# Editing a minibinder against 6-carboxy-5,6,7,8-tetrahydropterin synthase

The target, 6-carboxy-5,6,7,8-tetrahydropterin synthase from a Deltaproteobacteria bacterium: MIWLTVRFSFEAAHERPEGPQRCRNLHGHGYKLFVTVGGDGGDPLEPDGVRRIVEAHVLRALHNRNLNEILPDVSLEGVTRWIWGRLRGKIPCLWEIRLFETPDVCIAYRGEGDGGNPTAGLTPPAPTIPSTPQG

The starting minibinder, 78 residues long: MEDEDDNVYIEIHLNFTSDGDLKVYIIIDGKEISLFTLKGPPSDYSIILRVEVPKNDMEKYAPKILEMIKKQYEKYKQ

Predicted starting complex, target first:
């Protein structure tokens, strides 16, 4: 089984209008988005194709933006589900997305409620973090 | 013993860095086996090739994996 994962970075801001006064201020996160496709269906796995679709339909909408103006739910889960909906049907063999709000906080989503990739026993593990990161 | 005849899980990370280095990591069953650096254009971009291969089929899959890596490197340097 072969999976291709492409990593993206984007910055976006949000505020919690229903939170305490100090949480009503716009504040930013550096998100990391991992998009995984499964590719044995006869279609070639093309990182550039995945990149162009994600840039056009997700990053252009979210990067350097206030998420409250775009999303009904600006929580990590809400952003993740929104991204899935934007990519489903545009990326062949979309398998999984993982969205990190910080290096230690992430959600993985496989479209369980959307008829995407049902939870199969062949789920790849989370991407490994290399021992010598640069940057 | 027979438990080691199952699948091998391989990750190959192509990390294109802002200083123009392409860092290539090879990770087998969660363990980093190799790291080497090639010249590439400056970028902040990563591709992760993730493969689960039956242990006895590695020779069959290795050419496919190499071709995928080669295509990505050639496309990126253009």
């Amino acid at each position: 089984m072969i999976w291709l994962t492409v990593r993206f970075s984007f910055e976006a801001a949000h505020e919690r209008p229903e939170g305490p006064q100090r949480c009503r201020n716009l504040h930013g996160h550096g998100y990391k988005l991992f998009v995984t496709v499964g590719g044995d269906g006869g279609d070639p796995l093309e990182p550039d194709g995945v990149r162009r679709i994600v840039e056009a339909h997700v990053l252009r909408a979210l990067h350097n933006r206030n998420l409250n103006e775009i999303l009904p739910d600006v929580s990590l889960e809400g952003v993740t589900r929104w991204i899935w909906g934007r990519l489903r049907g545009k990326i062949p063999c979309l398998w999984e997305i993982r969205l990190f709000e910080t290096p230690d906080v992430c959600i993985a989503y496989r479209g369980e409620g959307d008829g995407g990739n049902p939870t199969a026993g062949l789920t790849p593990p989370a991407p490994t973090i290399p021992s010598t990161p640069q940057g | 013993m027979e438990d080691e005849d199952d699948n091998v899980y391989i990750e190959i990370h192509l990390n294109f860095t802002s200083d123009g280095d392409l860092k290539v990591y090879i990770i087998i069953d969660g363990k980093e086996i190799s790291l080497f650096t090639l010249k590439g254009p400056p970028s902040d971009y990563s591709i992760i090739l993730r493969v689960e291969v039956p242990k006895n089929d590695m020779e069959k899959y290795a050419p496919k994996i190499l071709e995928m890596i080669k295509k990505q490197y050639e496309k990126y340097k253009q």

The site centred on the target's first strand. The binder's fourth strand paired with it, forming backbone hydrogen bonds from Ser46, Ile48, Arg50 and Glu52 to target Arg7, Thr5, Trp3 and Met1. The binder's helix lay against the target near Pro47, while its other strands met the target's proline-rich tail.

All structures here were generated by a model, and the effects on binding were predicted from them, never measured. Each variant was compared with the parent sequence, meaning the best design up to that point.

## Variant 1: Y45E

Binder Tyr45, on the fourth strand, rested against target Arg51. With glutamate there, the variant was expected to bind about as well as the parent sequence, which was kept. Glu45 formed a salt bridge with Arg51, apparently an even trade for the ring's packing.

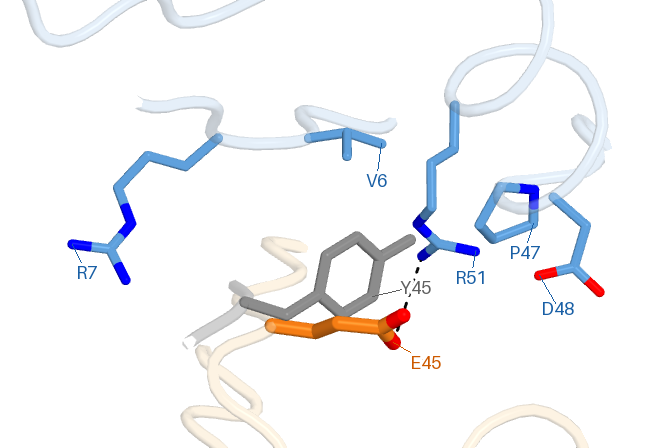
Y45E near target Arg7, Pro47 and Arg51, with the old side chain gray, the new one orange and target residues blue. Dashes in these pictures mark polar contacts in a single prediction; a bond that most other predictions lack is treated as absent in the text.

## Variant 2: Y25K

Lysine replaced the binder's second-strand Tyr25, which lay on target Pro130. Predicted binding hardly moved, and the edit was dropped. Lys25 found no lasting partner and binder Glu11 let go of target Thr128, but binder Arg50 reached target Ala126, perhaps compensating.

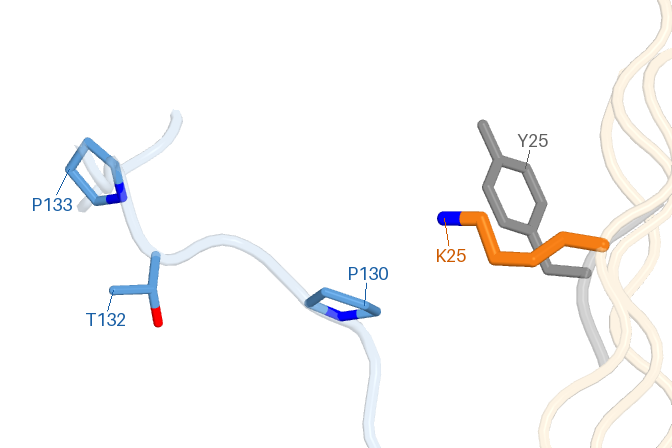
Y25K beside target Pro130, Thr132 and Pro133.

## Variant 3: Q72E

Gln72, in the binder's helix, touched target Pro47 and was changed to glutamate. The result was expected to be neither a stronger nor a weaker binder, so the parent sequence stayed. Glu72 still touched Pro47, and its closeness to the like-charged target Asp48 carried no evident net cost.

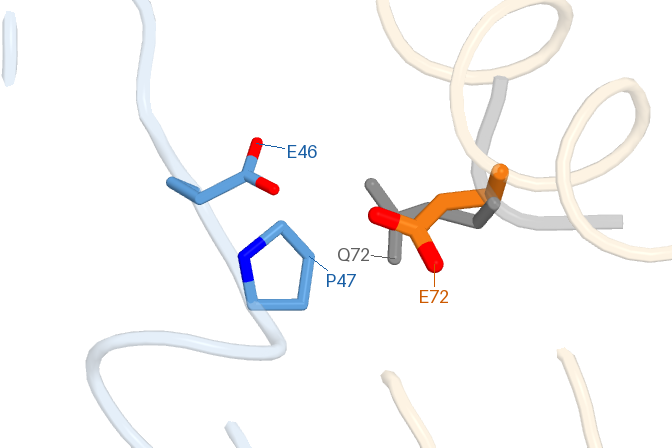
Q72E beside target Glu46 and Pro47.

## Variant 4: Y45Q

Binder Tyr45, lying against target Arg51, next became glutamine. Expected binding was similar, and tyrosine was retained. Gln45 both touched and hydrogen-bonded to Arg51, suggesting that this contact did not require an aromatic ring.

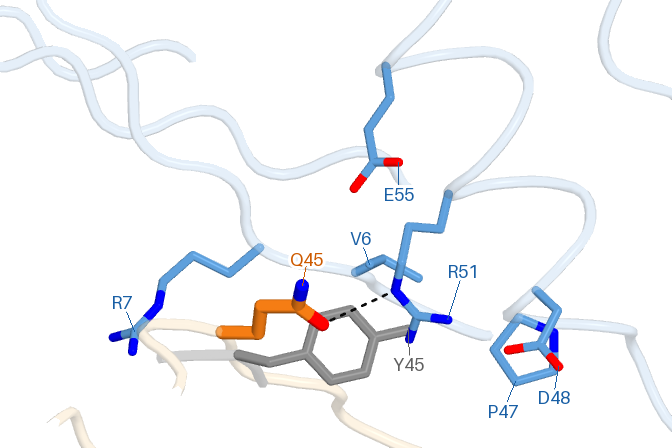
Y45Q with target Arg7, Asp48, Arg51 and Glu55.

## Variant 5: S46E

Ser46, on the binder's pairing strand, touched target Arg7 and hydrogen-bonded to it in addition to their backbone pairing. Putting glutamate here gave what was expected to be a far stronger binder, and it became the parent sequence.

Glu46 preserved the pairing and packing while forming a salt bridge with Arg7. Hydrogen bonds also appeared from binder Asn15, Asp44 and Gln72 to target Arg7, Ser9 and Asp48, respectively. A charge pair between neighbouring strands probably helped hold them in register, steadying the surrounding interface.

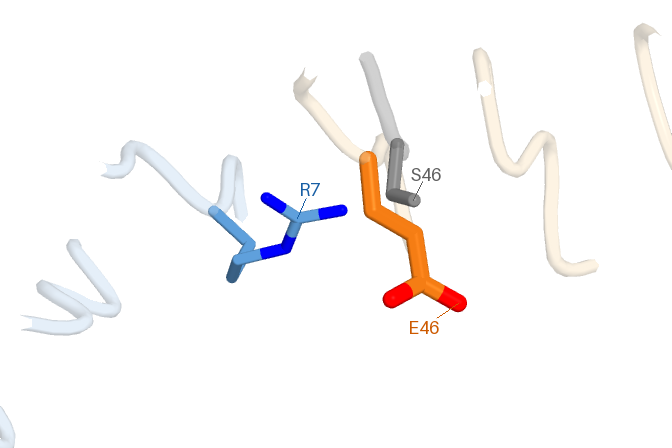
S46E opposite target Arg7.

## Variant 6: Q72E

Binder Gln72 now hydrogen-bonded to target Asp48 as well as touching Pro47. In this setting the glutamate variant was expected to be a weaker binder and was discarded. Only the Pro47 contact survived. Glutamine's amide can donate a hydrogen bond to aspartate whereas charged glutamate cannot, so the edit probably now had something to break.

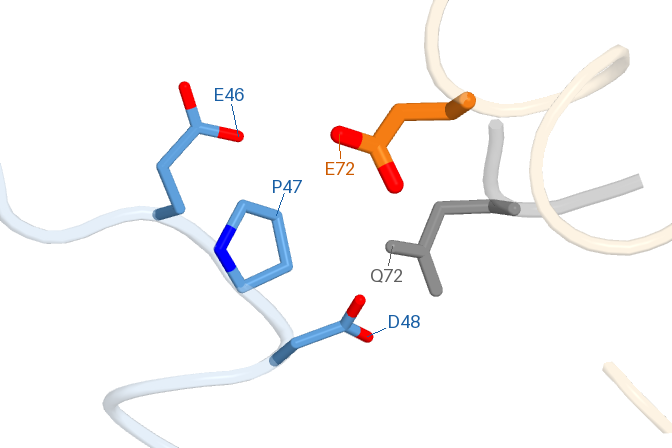
Q72E near target Glu46, Pro47 and Asp48.

## Variant 7: Y45E

Glutamate again replaced binder Tyr45, which by now both touched and hydrogen-bonded to target Arg51. The prediction was a weaker binder, so tyrosine stayed. Glu45 only grazed target Arg7 and Arg51, and binder Asn15 and Gln72 lost their hydrogen bonds to the target. Another acid between binder Asp44 and Glu46 may have concentrated too much negative charge.

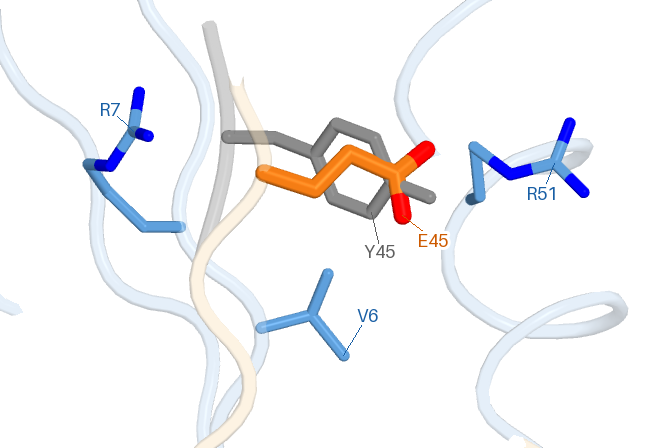
Y45E with target Val6, Arg7 and Arg51.

## Variant 8: I48M

Midway along the pairing strand, binder Ile48 nestled against target Thr5, Phe34 and Pro127. Methionine was expected to make a weaker binder and was not adopted. It kept the same partners, although hydrogen bonds from binder Asp44 and Tyr45 disappeared. Isoleucine's branched shape favors strands, so the more flexible methionine may have braced this one less well.

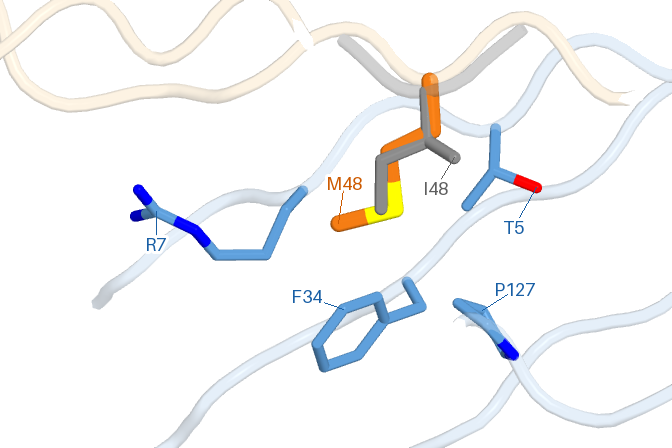
I48M among target Thr5, Phe34 and Pro127.

## Variant 9: Y25F

This edit removed the hydroxyl from binder Tyr25, whose ring lay on target Pro130. A weaker binder was expected, leaving the parent sequence unchanged. Phe25 still met Pro130, while binder Lys71 and Lys75 lost contacts with target Glu46 and Asp48. The local contacts did not explain the result, especially as lysine had been tolerated earlier.

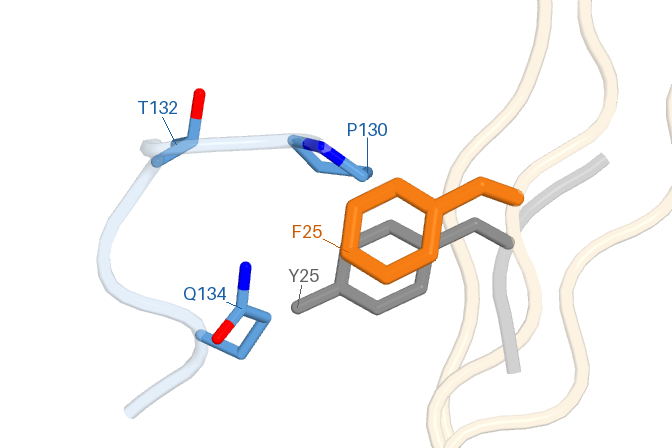
Y25F beside target Pro130, Thr132 and Gln134.

## Variant 10: E11K

Glu11, on the binder's first strand, touched target Pro127 and Thr128 and hydrogen-bonded to the latter's backbone and side chain. Reversing its charge with lysine was expected to yield a far weaker binder, and the edit was rejected. The complex could not be modelled reliably, so new contacts were unknown. Lysine's inability to accept hydrogen bonds was one possible cause.

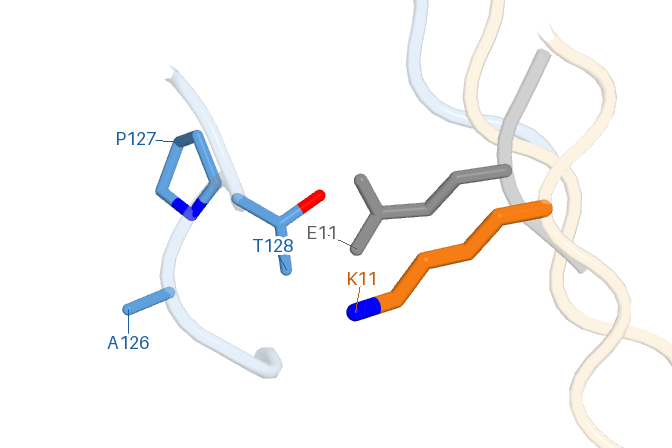
E11K with target Ala126, Pro127 and Thr128.

## Variant 11: R50F

Binder Arg50 paired with and leaned on target Trp3, and hydrogen-bonded to the backbone of target Pro125. The phenylalanine variant was expected to be a weaker binder and was set aside. Its ring lay against Trp3 and target Pro125 through Pro127, but the bond to Pro125 vanished, as did those from binder Asn15 and Asp44. Extra nonpolar contact apparently could not replace a polar side chain.

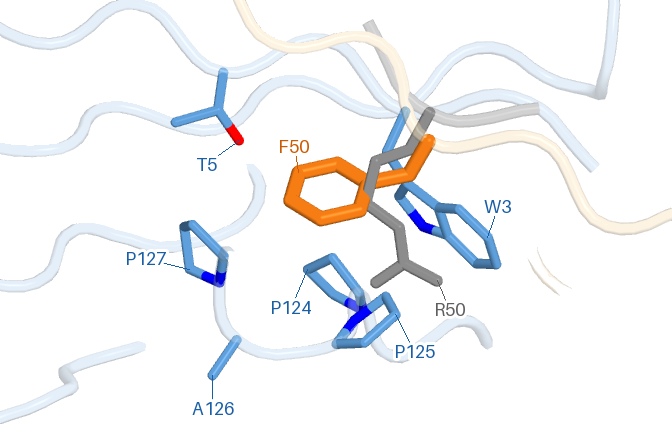
R50F among target Trp3, Pro125, Ala126 and Pro127.

## Variant 12: E52D

Binder Glu52, whose backbone paired with target Met1, was shortened to aspartate. This variant was expected to be a far stronger binder and took over as the parent sequence, carrying S46E with it.

Asp52 made the same backbone bond, and binder Lys71 lost its salt bridge to target Glu46, so the contacts did not account for the gain. Conceivably the shorter acid sat better beside the target's amino terminus.

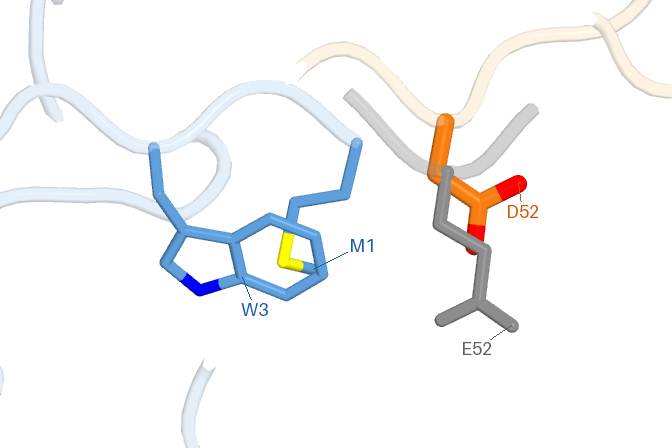
E52D beside target Met1 and Trp3.

## Variant 13: H13Y

His13, on the binder's first strand, only brushed target Thr128. With tyrosine in its place, the design was expected to be a weaker binder and went no further. Tyr13 made no consistent contact, the binder shifted, and its Asn15 and Asp44 lost their bonds around target Arg7. The larger ring may have been hard to accommodate in the original orientation.

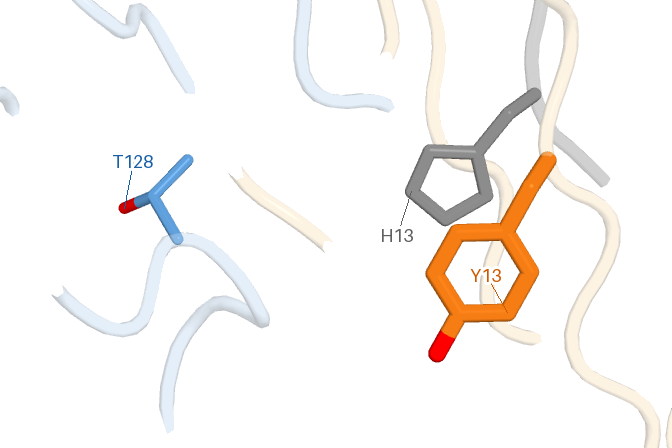
H13Y near target Thr128.

## Variant 14: Q72E

Binder Gln72, still touching target Pro47 and bonded to Asp48, was changed to glutamate in the updated parent sequence. Predictions pointed to a weaker binder, and glutamine remained. Glu72 kept Pro47 and gained a salt bridge to target Arg51, but exchanging a hydrogen bond with Asp48 for repulsion probably outweighed that.

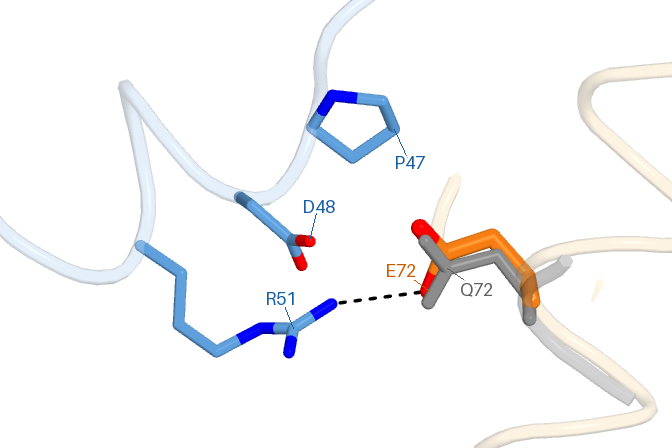
Q72E with target Pro47, Asp48 and Arg51.

## Variant 15: M68F

Phenylalanine replaced Met68, a binder helix residue covering target Leu45 and Pro47. Little change in binding was expected, and the edit was not kept. Phe68 covered the same residues, suggesting that this patch accepted either hydrophobic shape. Nearby, binder Lys71 regained its salt bridge while Gln72 lost its hydrogen bond.

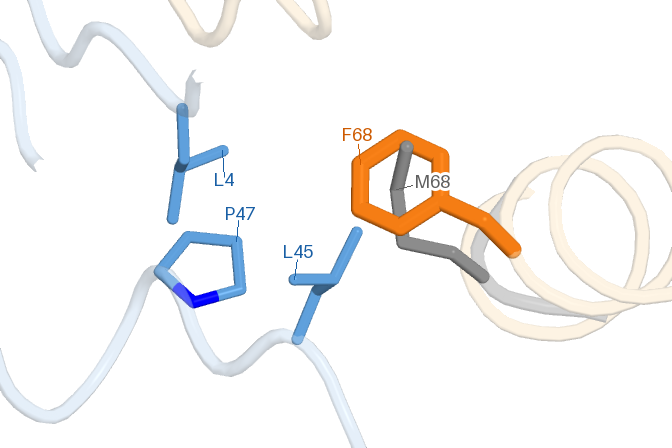
M68F near target Leu4, Leu45 and Pro47, with the old binder superimposed on the new pose.

## Variant 16: R50L

Binder Arg50, now lying against target Trp3, Pro125 and Ala126, became leucine. This was expected to be a weaker binder, so arginine stayed. Leu50 held on to Trp3 alone. A short nonpolar side chain presumably offered neither reach to the tail nor a polar interaction in exchange.

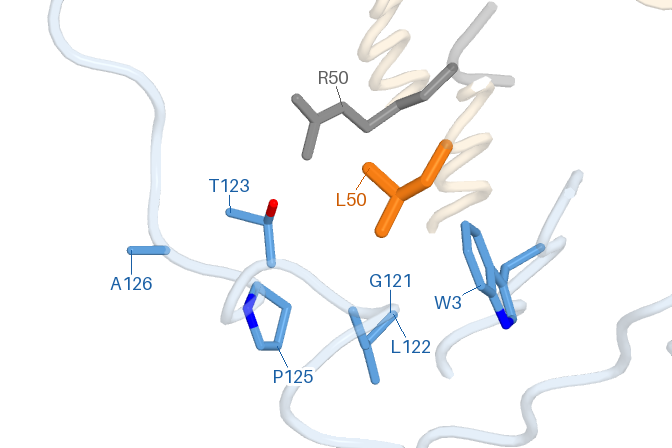
R50L with target Trp3, Pro125 and Ala126.

## Variant 17: D44E

In the loop before the pairing strand, binder Asp44 formed a salt bridge with target Arg7 and a hydrogen bond with Ser9. Lengthening it to glutamate left expected binding about level, and the parent sequence stood. Glu44 touched Ser9 and bridged to target Lys32 instead, seemingly swapping one positive partner for another.

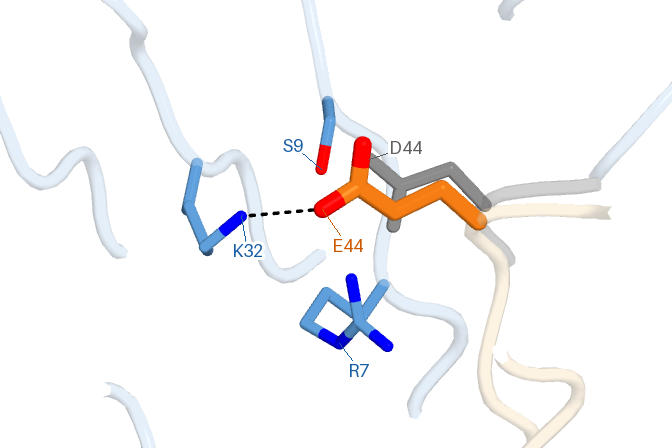
D44E among target Arg7, Ser9 and Lys32.

## Variant 18: V53F

Binder Val53, at the far end of the pairing strand, made glancing contact with target Met1 and Ile2. Phenylalanine was expected to give a weaker binder and was passed over. The ring merely skimmed Met1, while binder Leu49 and Gln72 lost contacts with target Leu45 and Asp48. Its bulk may have disturbed the fit without finding a pocket.

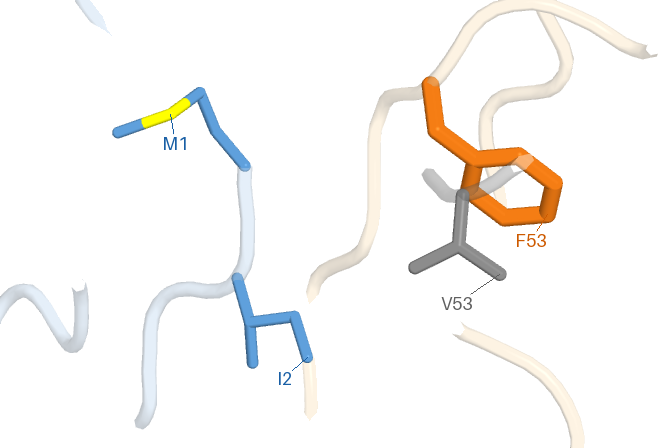
V53F beside target Met1 and Ile2.

## Variant 19: R50H

Histidine replaced binder Arg50, which rested on target Trp3, Pro125 and Ala126. The variant was expected to be a comparable binder and did not displace the parent sequence. His50 lost the tail contacts but kept Trp3 and hydrogen-bonded to target Thr5. That polar capacity, absent from phenylalanine and leucine, may explain why it was tolerated.

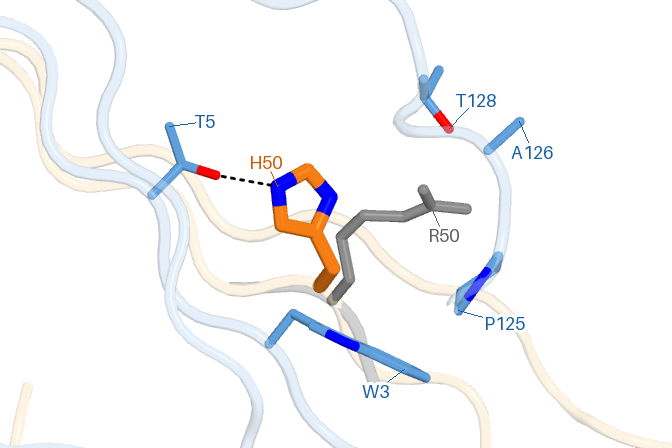
R50H with target Trp3, Thr5, Pro125 and Ala126.

## The resulting design

The best design carried S46E and E52D and was expected to be a far stronger binder than the starting one, with a confidently predicted interface.

Its sequence: MEDEDDNVYIEIHLNFTSDGDLKVYIIIDGKEISLFTLKGPPSDYEIILRVDVPKNDMEKYAPKILEMIKKQYEKYKQ

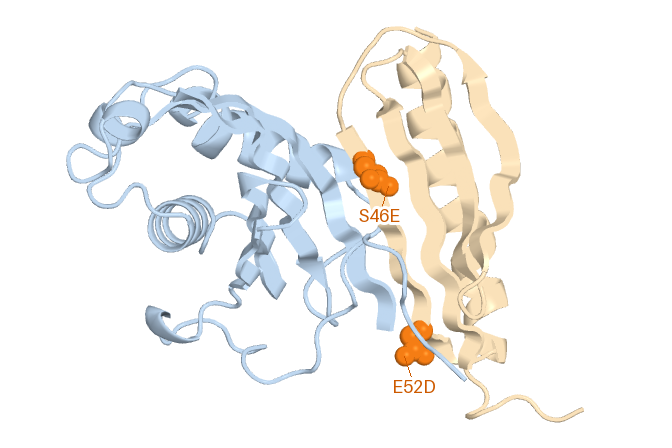
The whole final complex, with the target pale blue, the binder pale orange and the side chains changed by S46E and E52D as orange spheres.

## What this target wants from a binder

The predictions favored a binder strand paired with target Met1 through Arg7 by way of binder positions 46, 48, 50 and 52. Position 46 did best with glutamate facing target Arg7, and position 48 preferred isoleucine to methionine against target Phe34. Position 50 suited arginine or histidine, both able to lie on target Trp3 and form hydrogen bonds. Aspartate beat glutamate at 52, for unclear reasons.

Around that strand, the predictions supported either acid at binder position 44, methionine or phenylalanine at 68 over target Leu45 and Pro47, and glutamine at 72 beside target Asp48.

They disfavored the nonpolar replacements at binder position 50, larger aromatic side chains at 13 and 53, phenylalanine at 25 and especially lysine at 11. Glutamate at 45 or 72 was harmless at first but was predicted to weaken binding once S46E was present, so a tolerated edit deserves another test whenever the parent sequence changes.